# Changing a nanobody's interface with a DUF1684 protein

The target was a DUF1684 domain-containing protein from Mucilaginibacter: MPVFSGTGQQYVRYATLSFTLKGKPMQLSLYKSVSLSKLPQYSDYLFLPFADETNGVSTYAGGRYIDLSTGDLKGNTLVIDFNKAYNPYCAFGGGYSCPKPPDENKLQVAIEAGEKTFAGKNGH

The starting binder was a nanobody (VHH): QVQLQESGGGLVQAGGSLRLSCTYSGQTFGIFVMGWFRQAPGKERETVATISRSGSYTQYADAVKGRFTISRDNAKDTVYLEMNSLKPEDTAVYYCASDFIHGGELGVDNWGQGTQVTVSS

This is the structural model for those sequences.
Amino acid sequence: MPVFSGTGQQYVRYATLSFTLKGKPMQLSLYKSVSLSKLPQYSDYLFLPFADETNGVSTYAGGRYIDLSTGDLKGNTLVIDFNKAYNPYCAFGGGYSCPKPPDENKLQVAIEAGEKTFAGKNGH
Amino acid sequence: QVQLQESGGGLVQAGGSLRLSCTYSGQTFGIFVMGWFRQAPGKERETVATISRSGSYTQYADAVKGRFTISRDNAKDTVYLEMNSLKPEDTAVYYCASDFIHGGELGVDNWGQGTQVTVSS
């Protein structure tokens, strides 16, 4: 059963990660793509769409993505590297579908790592 | 976004061995499947071997099974093709290629510039 649908693509929650960041408990859910999961060469793909307090300030307003593999899971643990966060393709234009992060993946902190907005207007 | 650079091509006698390398850079987090392809003069480009991101899924063209091995080292952003028992029919330009996944969708493939492999009798 799909958990959410962005732009005609369907995703199913695979796991929910609990962690602490800057002393605050947080959660992020990982998703499988329904379509990619049908292909053996892509069966290891995991999708992490998220939002945080930087969106619309120093990062793209629509949130950001991290791509992961089931091979990155070590038992019940996974290391999230926010330096790998990148902008949805829609941040640059084009005709691609760009799923919006689900509410459960909207973090109440600023995640300064990863790709910033293209405009470069976030001075020093 | 993604740059691929092949190396390791050259001239080798039949029965010999060669190891190709392909380094990739740029927005590499979207790369999941990588592969080697080849094109001989006057022929269409053909798949040689492919490998999934975790390495758990590989495919080979029938003509190279048992002789060629694809592998990857994600820590070094490198994919390899070990070629053994080379035949003159293996003579071609060898290309490294990758997919690109963005938001759970396949985007446009990325291609290297190719490296020449020539197998003499």
């Amino acid at each position: 059963m799909p958990v959410f649908s962005g732009t005609g693509q369907q995703y199913v929650r695979y796991a929910t990660l609990s962690f602490t960041l800057k002393g605050k408990p947080m959660q992020l859910s990982l998703y499988k793509s329904v379509s990619l999961s049908k292909l053996p060469q892509y069966s290891d793909y995991l999708f992490l769409p998220f939002a945080d307090e930087t969106n619309g300030v120093s990062t793209y307003a629509g949130g950001r993505y991290i791509d992961l593999s089931t091979g990155d899971l070590k038992g019940n643990t996974l290391v999230i590297d926010f330096n790998k966060a990148y902008n949805p393709y829609c941040a640059f234009g084009g005709g691609y579908s760009c799923p919006k992060p689900p509410d459960e993946n909207k973090l109440q902190v600023a995640i300064e790592a990863g790709e910033k907005t293209f405009a470069g207007k976030n001075g020093h | 976004q993604v740059q691929l650079q092949e190396s390791g091509g050259g001239l080798v006698q039949a029965g010999g061995s060669l190891r190709l390398s392909c380094t990739y850079s740029g927005q590499t987090f979207g790369i999941f499947v990588m592969g080697w392809f080849r094109q001989a003069p006057g022929k269409e480009r053909e798949t040689v071997a492919t490998i999934s991101r975790s390495g758990s899924y590989t495919q080979y063209a029938d003509a190279v099974k048992g002789r060629f091995t694809i592998s990857r080292d994600n820590a070094k952003d490198t994919v390899y093709l070990e070629m053994n028992s080379l035949k003159p029919e293996d003579t071609a330009v060898y290309y490294c290629a990758s997919d690109f996944i963005h938001g759970g969708e396949l985007g446009v493939d990325n291609w290297g510039q190719g490296t020449q492999v020539t197998v003499s009798s």

The target site was rich in tyrosines, which offer both rings to rest against and hydroxyls for hydrogen bonding. The binder's CDR1 and CDR3 loops gathered around target Y42 and Y45, with CDR3 extending to target Y11, Y86 and Y89. CDR2 met the target loop carrying P40, Q41 and D44.

All structures and binding outcomes here were computed predictions, not measurements. Each candidate was compared with the parent sequence, meaning the best design up to that point. Changes always refer to the binder, and numbering runs sequentially along each chain rather than following an antibody scheme.

## G30→L and D99→F

Binder G30 in CDR1 grazed target D67, while D99 in CDR3 lay against target Y42 and hydrogen-bonded to it. Changing them to leucine and phenylalanine left the predicted hold far looser. No reliable bound arrangement emerged. Phenylalanine cannot keep aspartate's hydrogen bond, and either larger side chain may have crowded the interface.

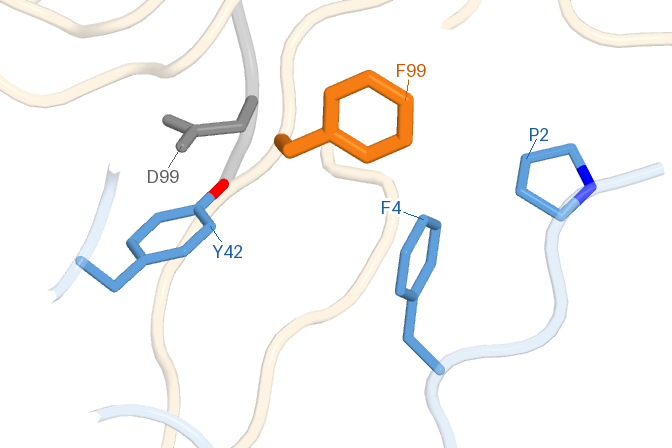
D99→F beside target P2, F4 and Y42, with the old side chain gray, the new one orange and target residues blue. Only one of the repeated predictions is pictured each time, with dashes for its possible hydrogen bonds; a bond that most other predictions lack is treated as absent in the text.

## F32→G and G104→P

Binder F32 in CDR1 nestled among target Y42, Y45, D67 and L68, and the backbone of G104 in CDR3 hydrogen-bonded to target Y45. Glycine at 32 with proline at 104 made a worse predicted binder, whose placement was uncertain. Removing the ring probably left a gap, while proline, lacking a backbone NH, may have disturbed CDR3.

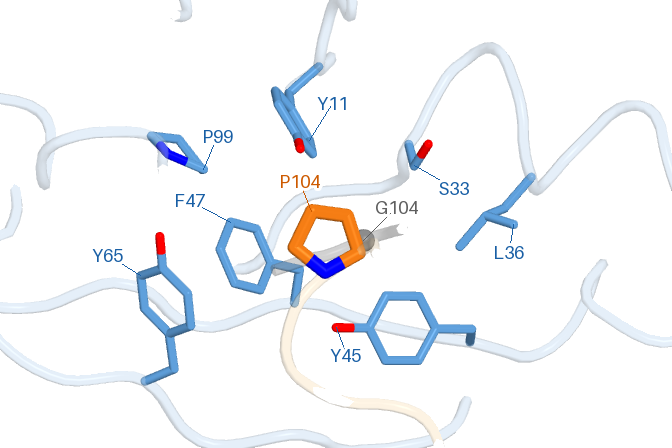
G104→P near target Y11, Y45, F47 and Y65.

## S54→K and D99→P

Binder S54 in CDR2 hydrogen-bonded to target D44 through both backbone and side chain, and D99 bonded to target Y42. Substituting lysine and proline was flagged as a possible affinity loss. K54 only skimmed target D44, S69 and G71, and P99 hardly reached target Y42. Binder H102 traded target Y86 for Y65 and C98, apparently too little to offset the lost hydrogen bonds.

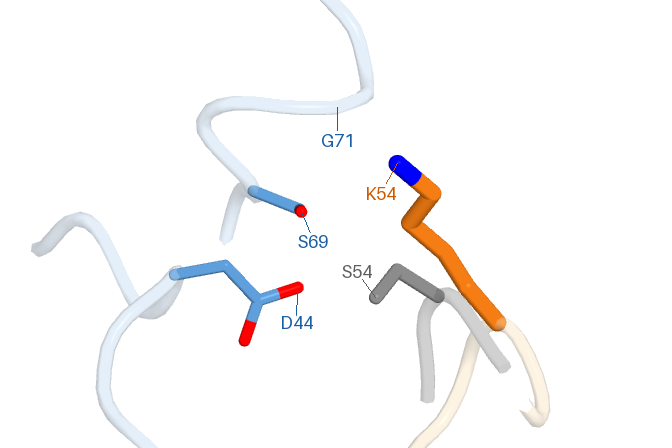
S54→K beside target D44, S69 and G71.

## Y57→F

Binder Y57 in CDR2 rested on target P40 and Q41. Phenylalanine left the modelled hold about as it was, and the change was not kept. The ring met the same residues, suggesting that the hydroxyl mattered little. Elsewhere, binder R53 gained a hydrogen bond to the target D67 backbone, and H102 exchanged target Y86 for Y65 and Y96.

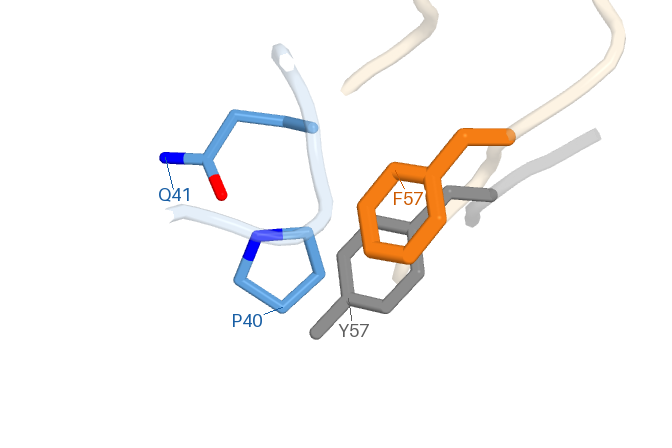
Y57→F beside target P40 and Q41.

## Y57→I and D99→F

Isoleucine replaced the binder ring lying on target P40 and Q41, and phenylalanine replaced the aspartate bonded to target Y42. The prediction was a much worse binder, with no dependable pose. Both candidates carrying F99 had now fared badly, which cast suspicion on it, although neither tested it alone.

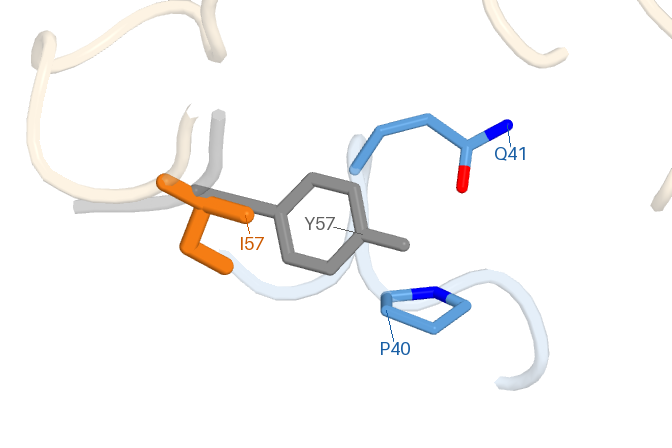
Y57→I laid onto the parent's pose, beside target P40 and Q41.

## I101→V and G103→S

In CDR3, I101 touched target L36, Y42 and Y45, and the G103 backbone hydrogen-bonded to target Y11 and Y86. Valine and serine together registered as a predicted affinity gain, and this candidate became the parent sequence.

S103 kept those backbone bonds and added contact with target Y65. V101 stayed on target Y42 and Y45 but left L36, and binder H102 lost its hydrogen bond to the target Y89 backbone. Serine may have filled space that glycine left empty, though the changes' contributions could not be separated.

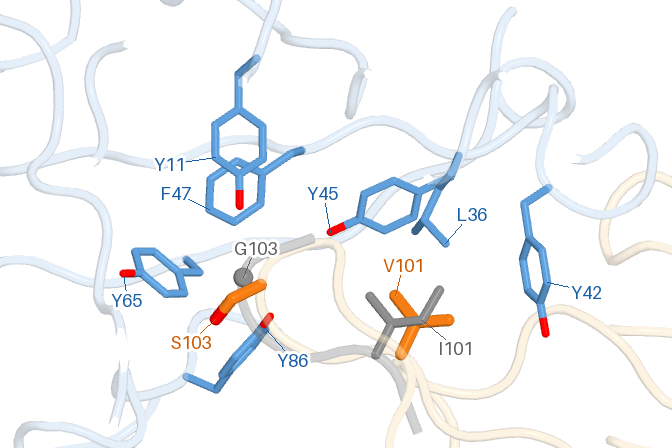
G103→S and I101→V among target Y11, Y42, Y45, Y65 and Y86.

## R53→K

Binder R53 in CDR2 leaned on target S69. With lysine, the expected grip was essentially unchanged, so arginine stayed. K53 made a backbone hydrogen bond to target D44 instead. Such a bond needs no particular side chain, and the positive charge was preserved, which may explain the similar outcome.

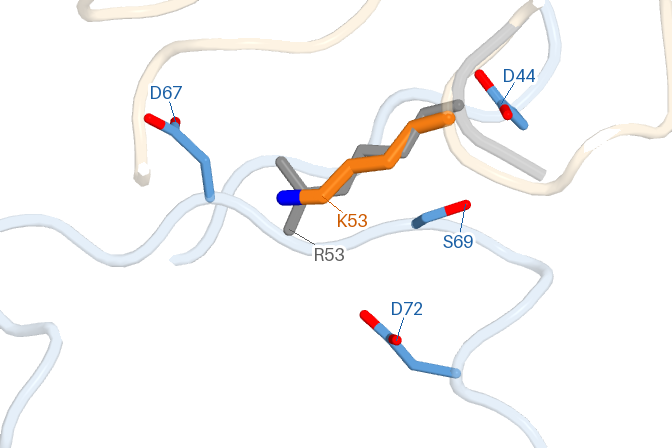
R53→K near target D44, D67, S69 and D72.

## G104→A and E105→Q

In this parent, the G104 backbone hydrogen-bonded to target Q9 and Y45, and E105 lay against target Q9. Alanine and glutamine gave a better predicted binder, and both were carried forward.

A104 settled against target Y11, Y45 and F47 in place of glycine's bonds, while Q105 only brushed target S97. Binder S103 lost its bond to target Y11 and gained one to the target Y89 backbone. A methyl group in an aromatic hollow was a plausible benefit, but removing glutamate's charge may also have helped.

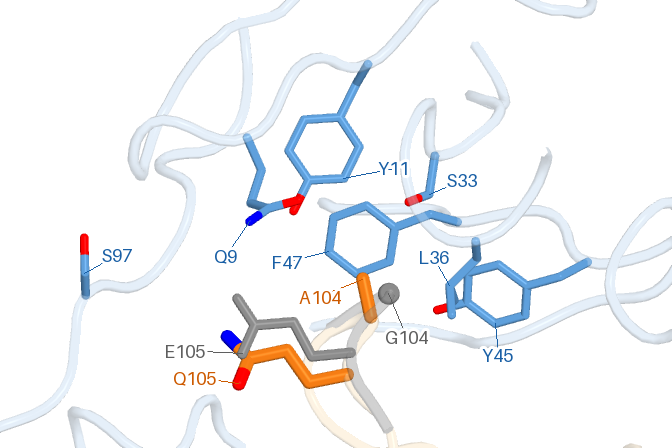
G104→A and E105→Q with target Q9, Y11, Y45, F47 and S97.

## F29→D

Binder F29 in CDR1 lay against target K84. Aspartate was marked as a possible gain in affinity and entered the parent sequence. D29 kept the contact and added a salt bridge to that lysine. Because this change came alone, the improvement could be assigned to it, most likely through the pairing of opposite charges.

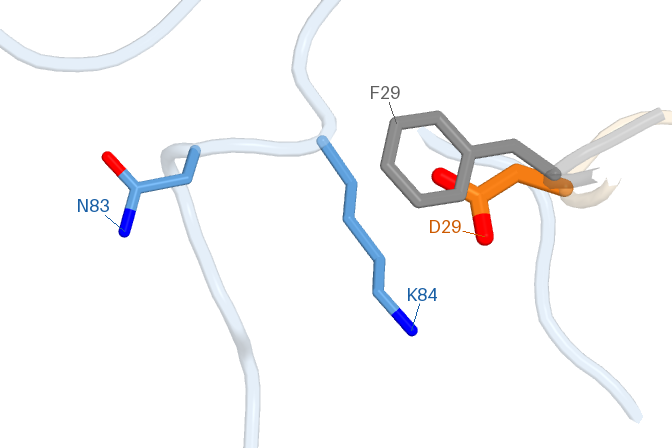
F29→D beside target N83 and K84.

## D29→E and F32→Y

Binder D29 paired with target K84, and F32 contacted target Y42, Y45, D67, L68 and S69. Glutamate and tyrosine loosened the predicted hold. E29 still touched target K84 but formed no salt bridge. Y32 gained a hydrogen bond to the target L68 backbone and lost contact with S69. The longer acid may have misplaced its charge, or the added hydroxyl may have nudged the ring.

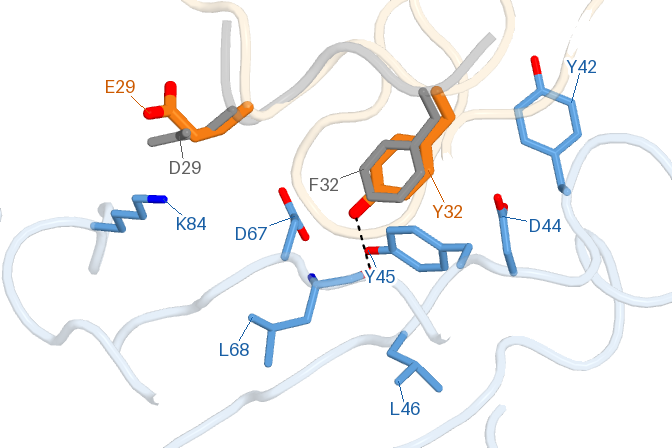
F32→Y and D29→E with target Y42, Y45, D67, L68 and K84.

## D29→G and V101→I

Glycine replaced the aspartate paired with target K84, and isoleucine replaced V101, which by now rested only on target Y45. This was computed to be a worse binder. I101 reached target Y42 as well as Y45, but G29 merely grazed target D67. Losing the salt bridge probably outweighed any benefit from the extra contact.

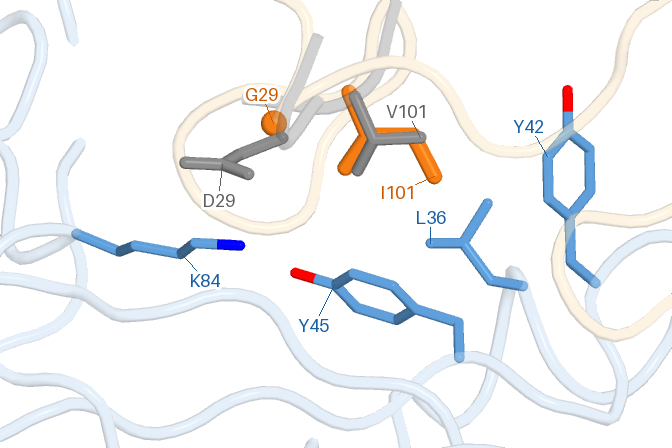
V101→I and D29→G with target L36, Y42, Y45 and K84.

## F32→K and H102→V

Binder F32 sat against target Y42, Y45 and D67 through S69. H102 in CDR3 touched target Y86, P88 and Y89 and hydrogen-bonded to the target N87 backbone. Lysine and valine signalled a large predicted affinity loss, and the binder could not be placed reliably. Each change removed a flat ring from beside target tyrosines, and lysine may also have buried a charge.

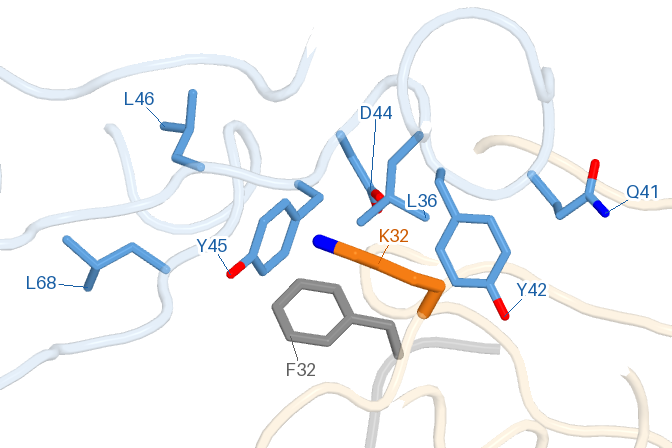
F32→K laid onto the parent's pose, near target Y42, D44, Y45 and L68.

## D29→F and V33→A

Binder D29 bridged to target K84, and V33 in CDR1 pressed on target Q41 and Y42. Phenylalanine and alanine left the modelled hold much weaker, without a trustworthy pose. The previous parent also had F29 and a defined interface, and it differed from this candidate only at 33. That implicated alanine, probably too short to fill valine's space.

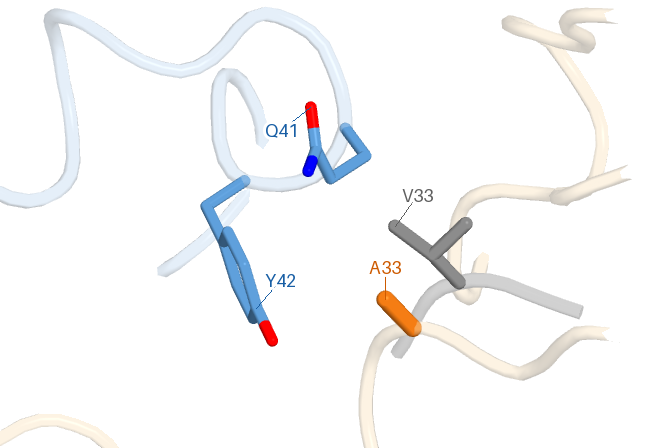
V33→A beside target Q41 and Y42.

## H102→W

Binder H102 fitted against target Y86, P88 and Y89 while bonding to the target N87 backbone. Tryptophan alone produced a far worse predicted binder. No convincing complex was found, so contacts could not explain the result. The larger ring system plausibly could not fit while preserving histidine's hydrogen bond.

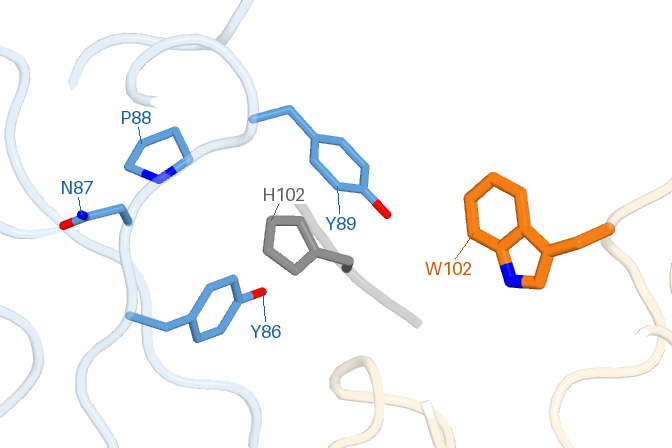
H102→W laid onto the parent's pose, beside target Y86, N87, P88 and Y89.

## F32→I and A104→M

Binder F32 lay between target Y42, Y45 and the D67 strand, and A104 faced target Y11, Y45 and F47. Isoleucine and methionine were flagged for a steep predicted drop in affinity. The bound position was uncertain. Methionine may have overfilled the hollow, and branched isoleucine may have been a poor substitute for a flat ring.

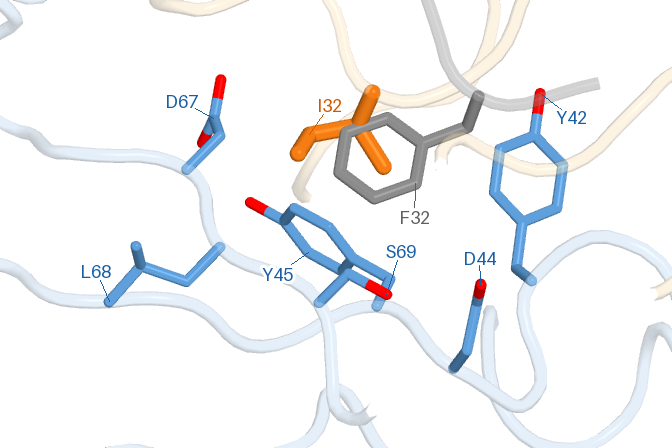
F32→I among target Y42, Y45, D67, L68 and S69.

## V101→E and A104→S

Binder V101 and A104 both touched target Y45, with A104 also meeting target Y11 and F47. Glutamate and serine greatly weakened the expected grip, and no clear pose emerged. Both put polar groups where nonpolar side chains had met aromatic rings, so shedding water may have cost more than new contacts could repay.

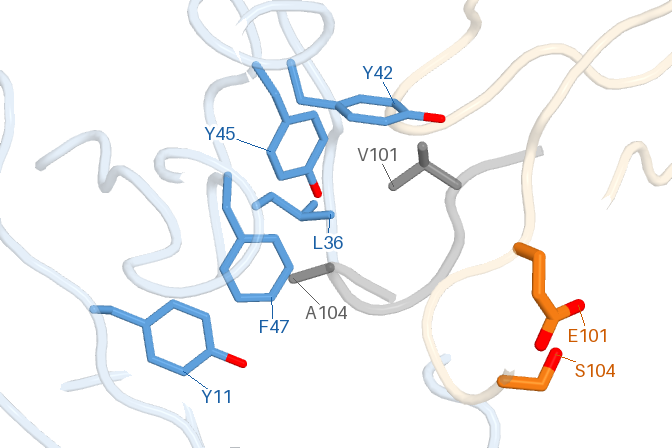
A104→S and V101→E laid onto the parent's pose, near target Y11, Y42, Y45 and F47.

## D29→Y and V101→K

Tyrosine replaced the binder's salt-bridge partner for target K84, and lysine replaced the valine on target Y45. The candidate was predicted to bind much worse.

Y29 touched target K84 without pairing charges. K101 lay along target L36, Y42 and Y45 and formed a salt bridge with target D67, but the pose shifted. Binder F32 left target D67 and L68 for D44, binder R53 swapped its bond to target D44 for one to the D67 backbone, and binder Q27 bonded to target E115. The new interactions apparently did not make up for those displaced.

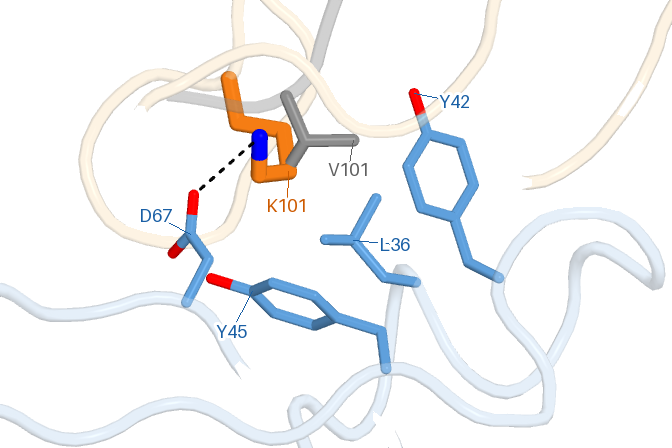
V101→K among target L36, Y42, Y45 and D67.

## V33→I and V101→G

Binder V33 contacted target Q41 and Y42, and V101 contacted target Y45. Isoleucine and glycine pointed to a large loss of computed affinity, with no credible bound arrangement. The extra carbon at 33 may have crowded the target loop, while glycine may have opened a gap and made CDR3 more flexible.

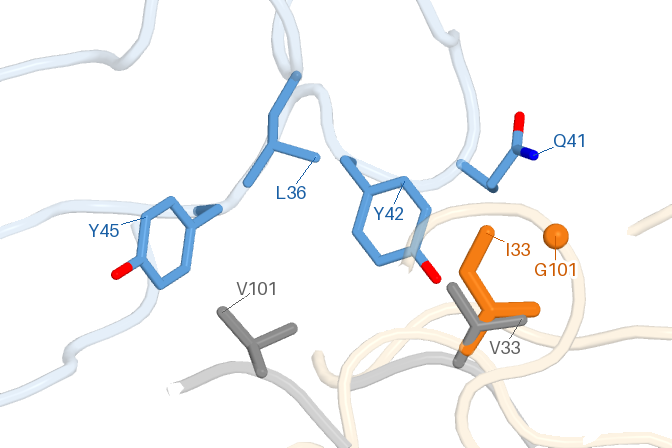
V101→G and V33→I laid onto the parent's pose, near target L36, Q41, Y42 and Y45.

## The resulting design

The best design overall was the parent sequence established by F29→D: QVQLQESGGGLVQAGGSLRLSCTYSGQTDGIFVMGWFRQAPGKERETVATISRSGSYTQYADAVKGRFTISRDNAKDTVYLEMNSLKPEDTAVYYCASDFVHSAQLGVDNWGQGTQVTVSS

It carried F29→D, I101→V, G103→S, G104→A and E105→Q. It was predicted to bind far better than the starting nanobody, and its interface was modelled with confidence.

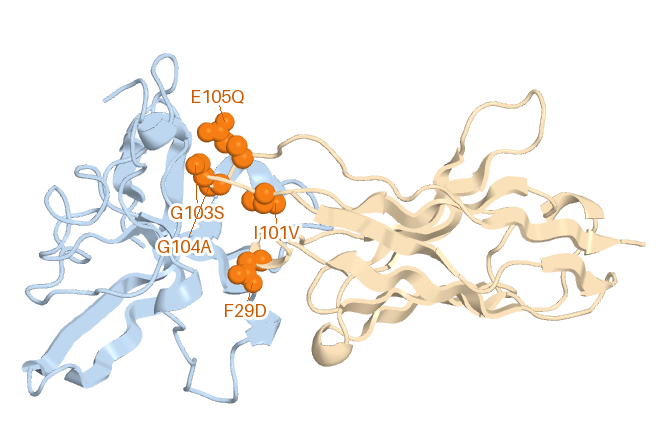
The whole final complex, with the target pale blue, the binder pale orange and side chains that differ from the start as orange spheres.

## What this target wants from a binder

The predictions favored a close fit around target Y42 and Y45, supplied by binder F32 and the compact nonpolar V33, V101 and A104, with L106 against target L36 and Y42. They preferred histidine to tryptophan at binder 102, beside target Y86 through Y89. The best design also had a small serine at 103 against target Y65 and a neutral glutamine at 105, though the retained CDR3 changes were supported only as pairs.

Around this core, the predictions favored well-placed polar partners: binder D29 for target K84, S54 for target D44, and D99 for target Y42. Aspartate at 29 had the clearest evidence. Binder position 57 accepted tyrosine or phenylalanine, and 53 accepted arginine or lysine.

The predictions argued most directly against alanine at binder 33 and tryptophan at 102. Paired changes also cautioned against replacing D29, F32, S54 or D99, putting a charge or glycine at 101, or putting proline, methionine or serine at 104. Small adjustments that preserved the aromatic fit were the better prospect, while a new salt bridge accompanied by a disturbed fit brought no predicted gain.